# Mutations in a helical minibinder against thioredoxin-dependent peroxiredoxin

Target, thioredoxin-dependent peroxiredoxin: MPVQVGDLAPDFTLTSQTGESVSLKDFRGNKAVVLYFYPKDDTPGCTAEACAFRDSYTIFQETGAEVIGVSADSPDEHQKFVGKYNLPFTLLSDKGNQVRKLYGVPATLWILPGRVTYVIDNQGVVRHIFDSMLDFKGHVDEALKTLRSMSAV

Starting binder, 91 residues: DEEDEEEEYEREYEELEEEFRASIEVFIEYMPQFRIALRRAAREGNPKVYRKILIKMLYFIIEFMRFMEKNQREMEELRRRHRRRRHRRRR

Predicted starting complex, target first:
């Protein structure tokens, strides 16, 4: 079943662009996570989305959140993408789309990977899901809106 | 002041233009994939899959149209805001 708002975000361990292993549960009790799935490194839409996250990264840090991007690209491809666009956040290599499937992110009829962002609070609970192939900045705006509502006390 | 406001305007304008161009390129990249998938479903005689692909394609086109409208509205709002700032400065 696909991940829904209110669920504990399924854990996983994937390799980053630096070759380090990153587990989602390591952020539990520590940071909120903005986890976004995108189709492929260094394509126009994915670049626009990554750059939008980059341009707001300081705001994400100020709200106590980490930004993590996930695609099936290799760690080496991620490293090139990070370097080319000066991305300050972590990209994880989901070879074979195993984590994408675990989350139930639609690979629309097996050939069109979805573009979906999950806002996960510091206890590992999914607080928001934004699914849009074309509204690249909307992924950032919706994540920030959610994070601000969580820290409005 | 006036130079900071002009730089902010130019940056925001460039962001909207880049977003617009990226959306066009995504649309151009993905529309043929729907056609390929439709042809495959038709050859396989799979009307349920064929219909699912058509529905997904329709939603993708609607999302594209909605995004284009959003981008155009944001461009108009940005230009209006800039004009108001310039008119205040002229006094």
């Amino acid at each position: 079943m696909p991940v829904q708002v209110g669920d504990l975000a399924p854990d996983f361990t994937l390799t980053s662009q630096t070759g380090e292993s990153v587990s989602l549960k390591d952020f539990r009790g520590n940071k909120a996570v903005v986890l976004y799935f995108y189709p492929k490194d260094d394509t126009p839409g994915c670049t626009a989305e990554a750059c939008a996250f980059r341009d707001s990264y300081t705001i994400f840090q100020e709200t106590g959140a980490e930004v993590i991007g996930v695609s099936a690209d290799s760690p080496d491809e991620h490293q090139k993408f990070v370097g080319k666009y000066n991305l300050p956040f972590t990209l994880l290599s989901d070879k074979g789309n195993q984590v994408r499937k675990l989350y139930g992110v639609p690979a629309t009829l097996w050939i069109l990977p979805g573009r979906v962002t999950y806002v996960i609070d510091n206890q590992g609970v999914v607080r928001h899901i934004f699914d849009s192939m074309l509204d690249f900045k909307g992924h950032v705006d919706e994540a920030l809106k959610t994070l601000r509502s969580m820290s409005a006390v | 002041d006036e130079e900071d406001e002009e730089e902010e305007y130019e940056r925001e304008y460039e962001e909207l233009e880049e977003e617009f161009r990226a959306s066009i390129e995504v649309f151009i990249e993905y529309m043929p994939q729907f056609r390929i998938a439709l042809r495959r479903a038709a050859r396989e005689g799979n009307p349920k899959v064929y219909r699912k692909i058509l529905i997904k394609m329709l939603y993708f086109i609607i999302e594209f149209m909605r995004f284009m409208e959003k981008n155009q509205r944001e461009m108009e709002e940005l230009r209006r805001r800039h004009r108001r700032r310039r008119h205040r400065r002229r006094r």

The target site centred on two largely hydrophobic loops, Thr108 to Pro113 and Met133 to Asp135, with Ser132 and Phe136 flanking the second. Beside them lay a helical surface that included Pro44, Ala48, Ala52, Asp55 and Lys137. The binder started with helix 1 running from that surface across the loops, and helix 2 lying against the loops.

All structures and effects on binding described here were computed, so they are plausible estimates rather than measurements. Each design was made from the best one so far, the incumbent, and compared with it.

## Helix 2 and the loop around target Leu134

Glu63Leu/Phe64Asp, in binder helix 2, was predicted to bind far worse than the starting design. Binder Glu63 had hydrogen-bonded to target Ser132 and to the backbone of target Met133 and Leu134, while binder Phe64 had rested against that same leucine. The mutant could not be placed reliably on the target. Losing the hydrogen bonds and putting a charge beside a leucine could both have been costly, but their effects were not separated.

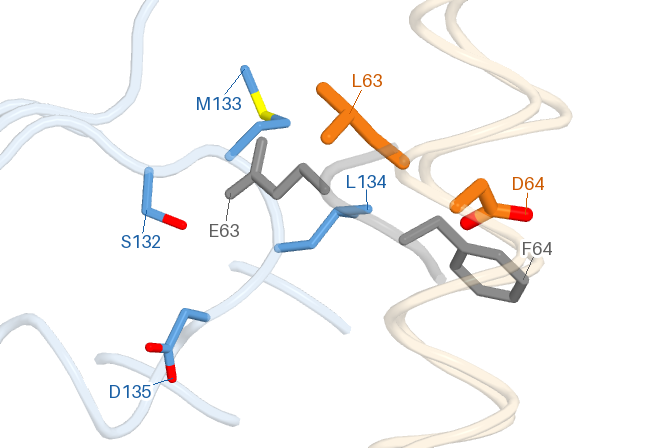
Glu63Leu/Phe64Asp beside target Ser132, Met133, Leu134 and Asp135, with old side chains in gray, new ones in orange and target residues in blue. Throughout, dashed lines are the polar contacts of just the one model drawn; the description keeps to bonds found in a majority of the models.

With Phe60Trp, the modelled interaction got weaker, and the starting design remained the incumbent. Binder Phe60 had lain against target Met133 and Leu134. The larger indole may not have fitted there, although the mutant's position on the target was too uncertain to show this.

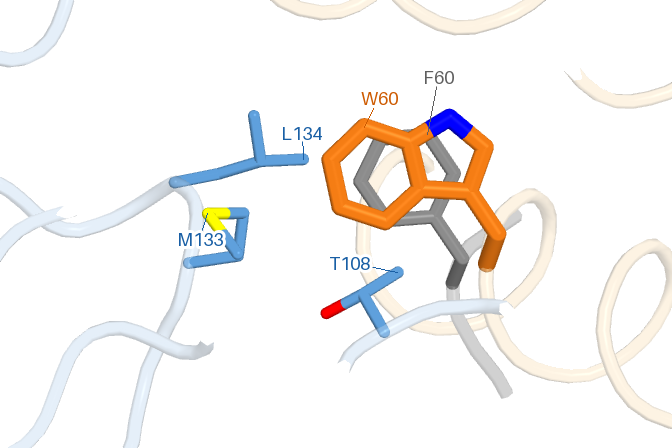
Phe60Trp with target Thr108, Met133 and Leu134.

## The helical surface and the centre of the site

Glu19Tyr, in binder helix 1, was predicted to improve binding and became the incumbent. The glutamate had hydrogen-bonded to the backbone of target Lys137, but had also sat near the like charge of target Asp135. Tyrosine instead packed against target Ala48, Ala52 and Lys137. Removing the repulsion and covering these small nonpolar side chains probably outweighed the loss of the hydrogen bond and of a contact between binder Ala22 and target Pro44.

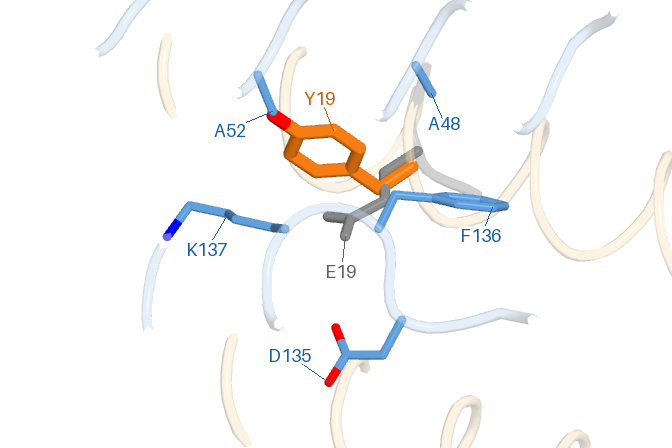
Glu19Tyr among target Ala48, Ala52, Asp135, Phe136 and Lys137.

Adding Glu63Trp to the new incumbent made predicted affinity far lower. No dependable binding arrangement emerged for this design. Tryptophan is bulky and cannot reproduce the hydrogen bonds that a carboxylate accepts from target Ser132 and the adjacent backbone. Because it was a single mutation, it suggested that binder Glu63 was an important polar anchor amid the hydrophobic contacts.

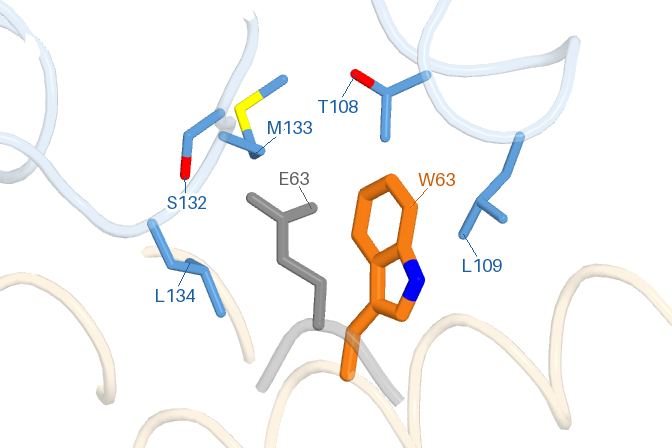
Glu63Trp with target Thr108, Leu109, Ser132, Met133 and Leu134.

The helix 1 pair Val26Ile/Tyr30Ile was predicted to impair binding and was not kept. Binder Ile26 retained the valine's contacts with target Leu134 and Phe136 and also reached target Gly45. Binder Ile30 still touched target Leu112 but gave up the tyrosine's contact with target Met133, and binder Val49 parted from target Trp110. Either crowding at position 26 or reduced coverage at position 30 could have been responsible.

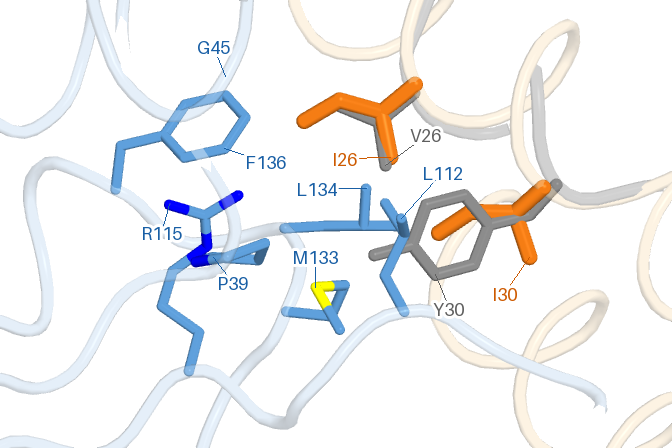
Val26Ile/Tyr30Ile with nearby target residues, including Gly45, Leu112, Met133, Leu134 and Phe136.

Glu15Arg, earlier in helix 1, was predicted to bind better and was carried forward with Tyr19. The glutamate had only grazed target Lys137 in the incumbent, and in the starting design it had been close to target Asp55. Arginine made only slight contact with that aspartate, so a better match of charge was a likelier explanation than tight packing. Elsewhere, binder Ala22 regained target Pro44, while binder Phe34 and Val49 lost contact with target Leu109 and Trp110, respectively.

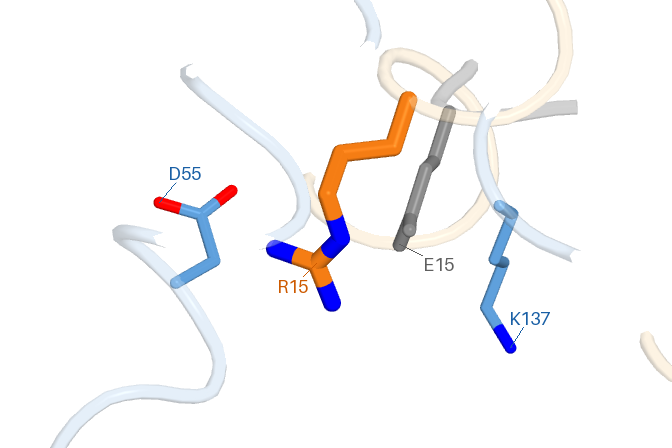
Glu15Arg near target Asp55 and Lys137.

## Packing along the hydrophobic loops

Val26Leu lowered predicted affinity. Leucine touched target Leu134 and Phe136 just as valine had, so the contacts alone did not explain the result. Together with the earlier design containing Ile26, it hinted that this binder position had little room for anything larger than valine.

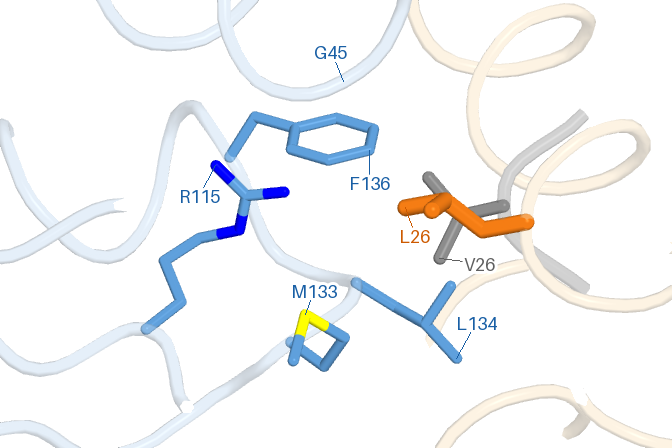
Val26Leu with target Gly45, Arg115, Met133, Leu134 and Phe136.

For Ser23Val, the prediction was weaker binding. Binder Ser23 had only brushed target Leu134 and Phe136, whereas valine packed against the phenylalanine. On the other helix, however, binder Lys70 lost its packing and salt bridge with target Asp135. The branched side chain may have shifted the binder enough to trade a useful charge pair for a small hydrophobic contact.

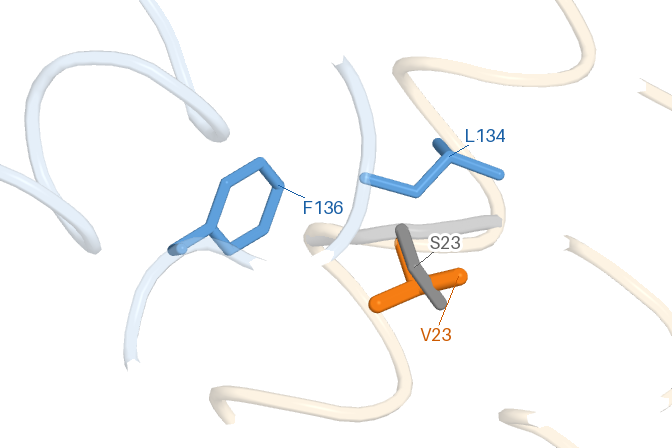
Ser23Val beside target Leu134 and Phe136.

Ala37Ile/Lys56Arg, one mutation in each helix, was predicted to be damaging. Binder Ala37 had sat against target Trp110, and isoleucine met target Ile111 instead. Binder Lys56 had been in marginal contact with target Leu109, while arginine lay against target Trp110. The rearranged packing apparently suited this loop less well, though neither mutation could be blamed individually.

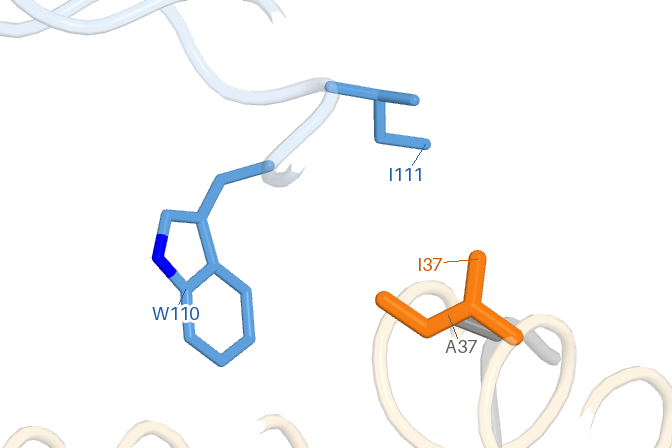
Ala37Ile beside target Trp110 and Ile111.

Ser23Ala was predicted to be tolerated, with binding about the same, and the incumbent kept its serine. Like serine, alanine made only glancing contact with target Leu134 and Phe136. Set beside the valine result, this suggested that small size mattered more than the hydroxyl in this background.

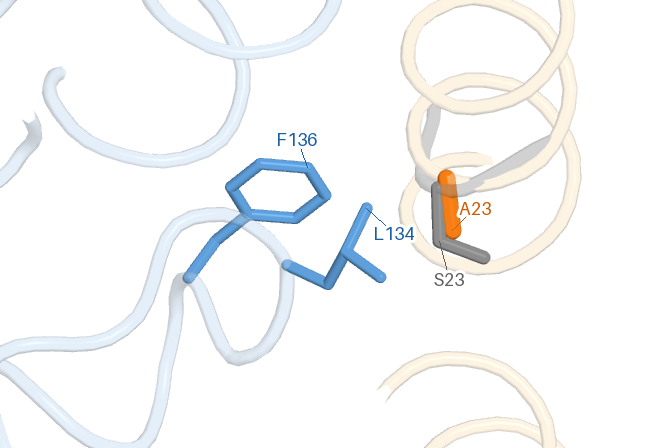
Ser23Ala beside target Leu134 and Phe136.

## Around target Asp55 and the Ser132 to Lys137 segment

With Arg15Lys/Phe67Met, the modelled interaction got stronger, and both mutations entered the incumbent. Binder Lys15 formed a salt bridge with target Asp55, which arginine had scarcely reached. Binder Met67, in helix 2, kept the phenylalanine's contacts with target Leu134 and Asp135. Binder Ser23 also gained a hydrogen bond to the backbone of target Leu134, while binder Tyr19 and Ala22 lost contact with target Phe136 and Pro44, respectively. The salt bridge was a plausible source of the gain, but the more flexible methionine may also have contributed.

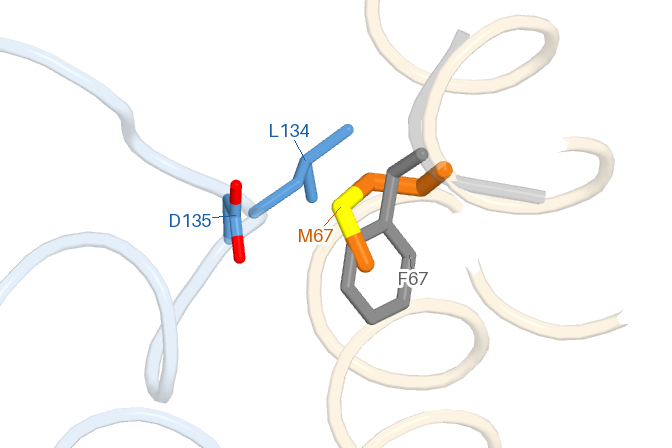
Phe67Met with target Leu134 and Asp135.

Tyr19Asp/Ser23Ala was predicted to bind far worse. Binder Tyr19 had covered target Ala52 and Lys137, whereas aspartate only skimmed target Ala48 and Phe136. Binder Ala23 packed against target Phe136 but could not make the serine's new hydrogen bond. Binder Phe34 and Lys56 both lost target Thr108, although binder Ala22 gained target Pro44 and binder Phe60 gained target Met133. The earlier designs cast suspicion on returning an acid to position 19. However, alanine had been tolerated at position 23 before the hydrogen bond appeared, so it may have had a cost here too.

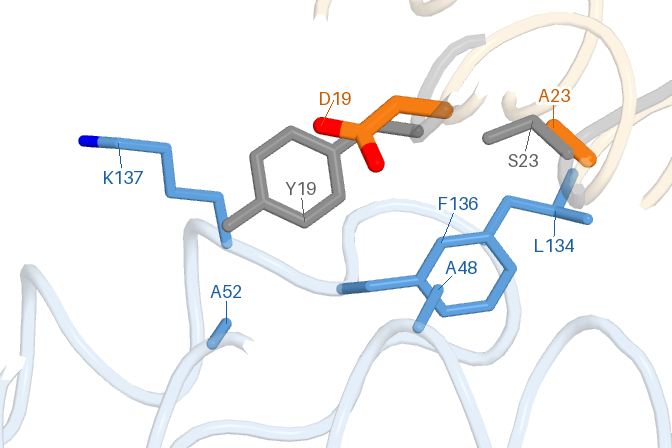
Tyr19Asp/Ser23Ala with target Ala48, Ala52, Leu134, Phe136 and Lys137.

Glu63Asp sharply reduced predicted affinity. The charge was unchanged, but the shorter side chain lost the hydrogen bond to target Ser132 and hardly reached target Leu134. Binder Phe34 and Lys56 came away from target Thr108, and binder Ala37 from target Trp110, while binder Phe60 gained target Met133. Taken with the leucine and tryptophan designs, this implied that position 63 needed both a carboxylate and the reach of glutamate.

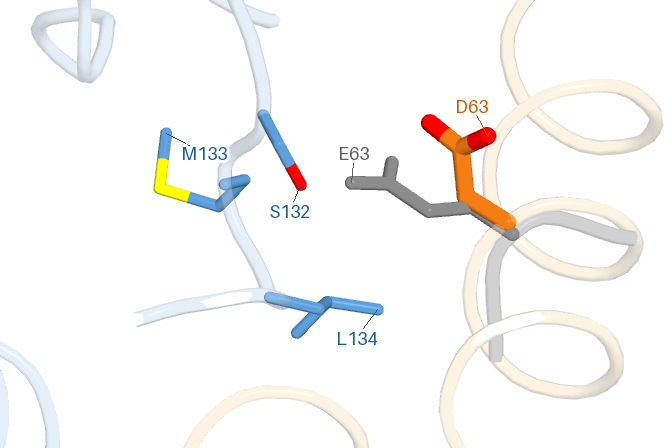
Glu63Asp beside target Ser132, Met133 and Leu134.

## The binder's N-terminal end and the edges of the site

Glu5Ile left predicted binding essentially unchanged and was not retained. Neither side chain made lasting contact with the target from this end of helix 1, which probably explained why exchanging a charge for a hydrophobic group mattered so little.

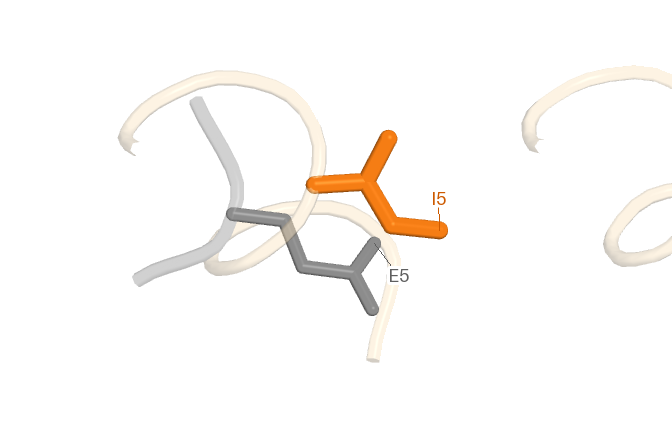
Glu5Ile, with no target residue near enough to be drawn.

The charge reversal Lys56Glu, in helix 2, was predicted to be roughly neutral, so the incumbent stood. Glutamate lay against target Thr108 as lysine had, although binder Ala37 lost its contact with target Trp110. Packing at position 56 may have relied on the aliphatic stretch that both side chains share, with little dependence on charge.

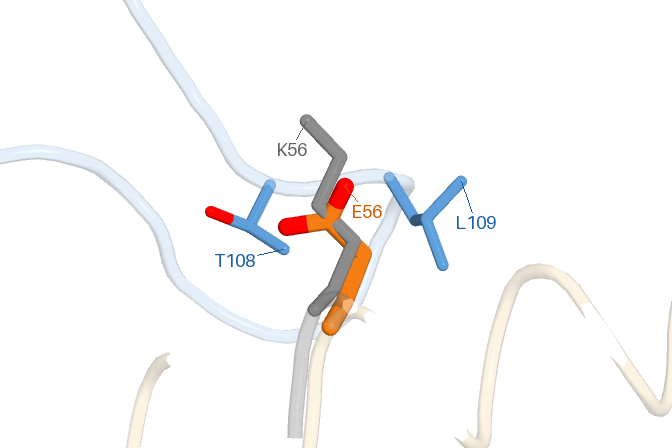
Lys56Glu near target Thr108 and Leu109.

Ala22Val/Gln33Leu, both in helix 1, weakened the modelled interaction. Binder Val22 kept the alanine's contact with target Phe136 and added target Pro44. Binder Leu33, like the glutamine, only just reached target Ile111, and its neighbour Phe34 lost contact with target Thr108. The added hydrophobic bulk may have disturbed the existing fit, but the share of each mutation was unresolved.

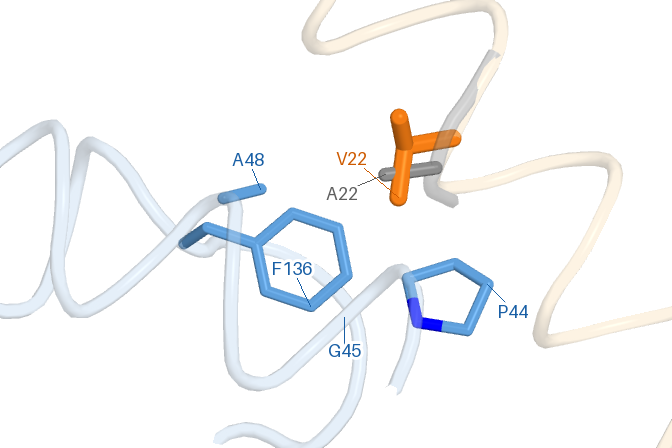
Ala22Val with target Pro44, Gly45, Ala48 and Phe136.

## The whole interface

The best design overall carried Glu15Lys/Glu19Tyr/Phe67Met. It was predicted to bind far better than the starting design, and its interface was modelled with confidence.

Final binder: DEEDEEEEYEREYEKLEEYFRASIEVFIEYMPQFRIALRRAAREGNPKVYRKILIKMLYFIIEFMRMMEKNQREMEELRRRHRRRRHRRRR

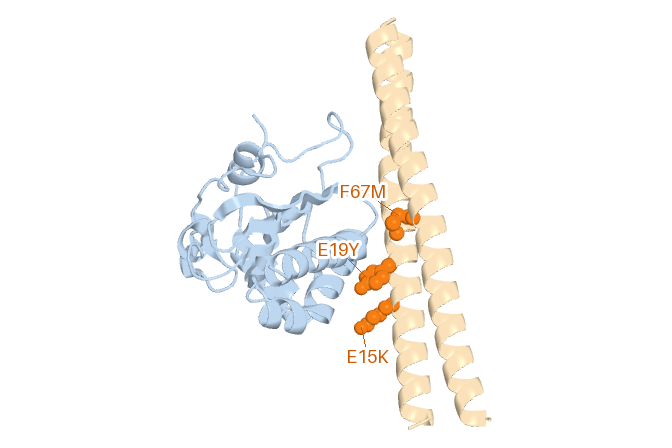
The whole final complex, with the target in pale blue, the binder in pale orange and the side chains changed by Glu15Lys/Glu19Tyr/Phe67Met as orange spheres.

The predictions favoured a binder that surrounded target Leu134 with hydrophobic side chains, here Val26, Phe60, Phe64 and Met67. Binder Tyr30, Phe34, Ala37 and Ile53 helped cover the target loop from Thr108 to Pro113. Several of these positions were never varied alone, so their roles rested mainly on modelled contacts.

The clearest preference was for glutamate at binder position 63, within hydrogen-bonding reach of target Ser132. The predictions also favoured tyrosine at binder position 19 against target Ala52 and Lys137, a small residue at position 23, and a positive charge at position 15 facing target Asp55. Binder Lys70 likewise paired with target Asp135.

They disfavoured acids at binder positions 15 and 19, every tested replacement of Glu63, and larger side chains at positions 23, 26 and 60. A new hydrophobic contact did not by itself ensure higher predicted affinity, and often came with the loss of a contact elsewhere.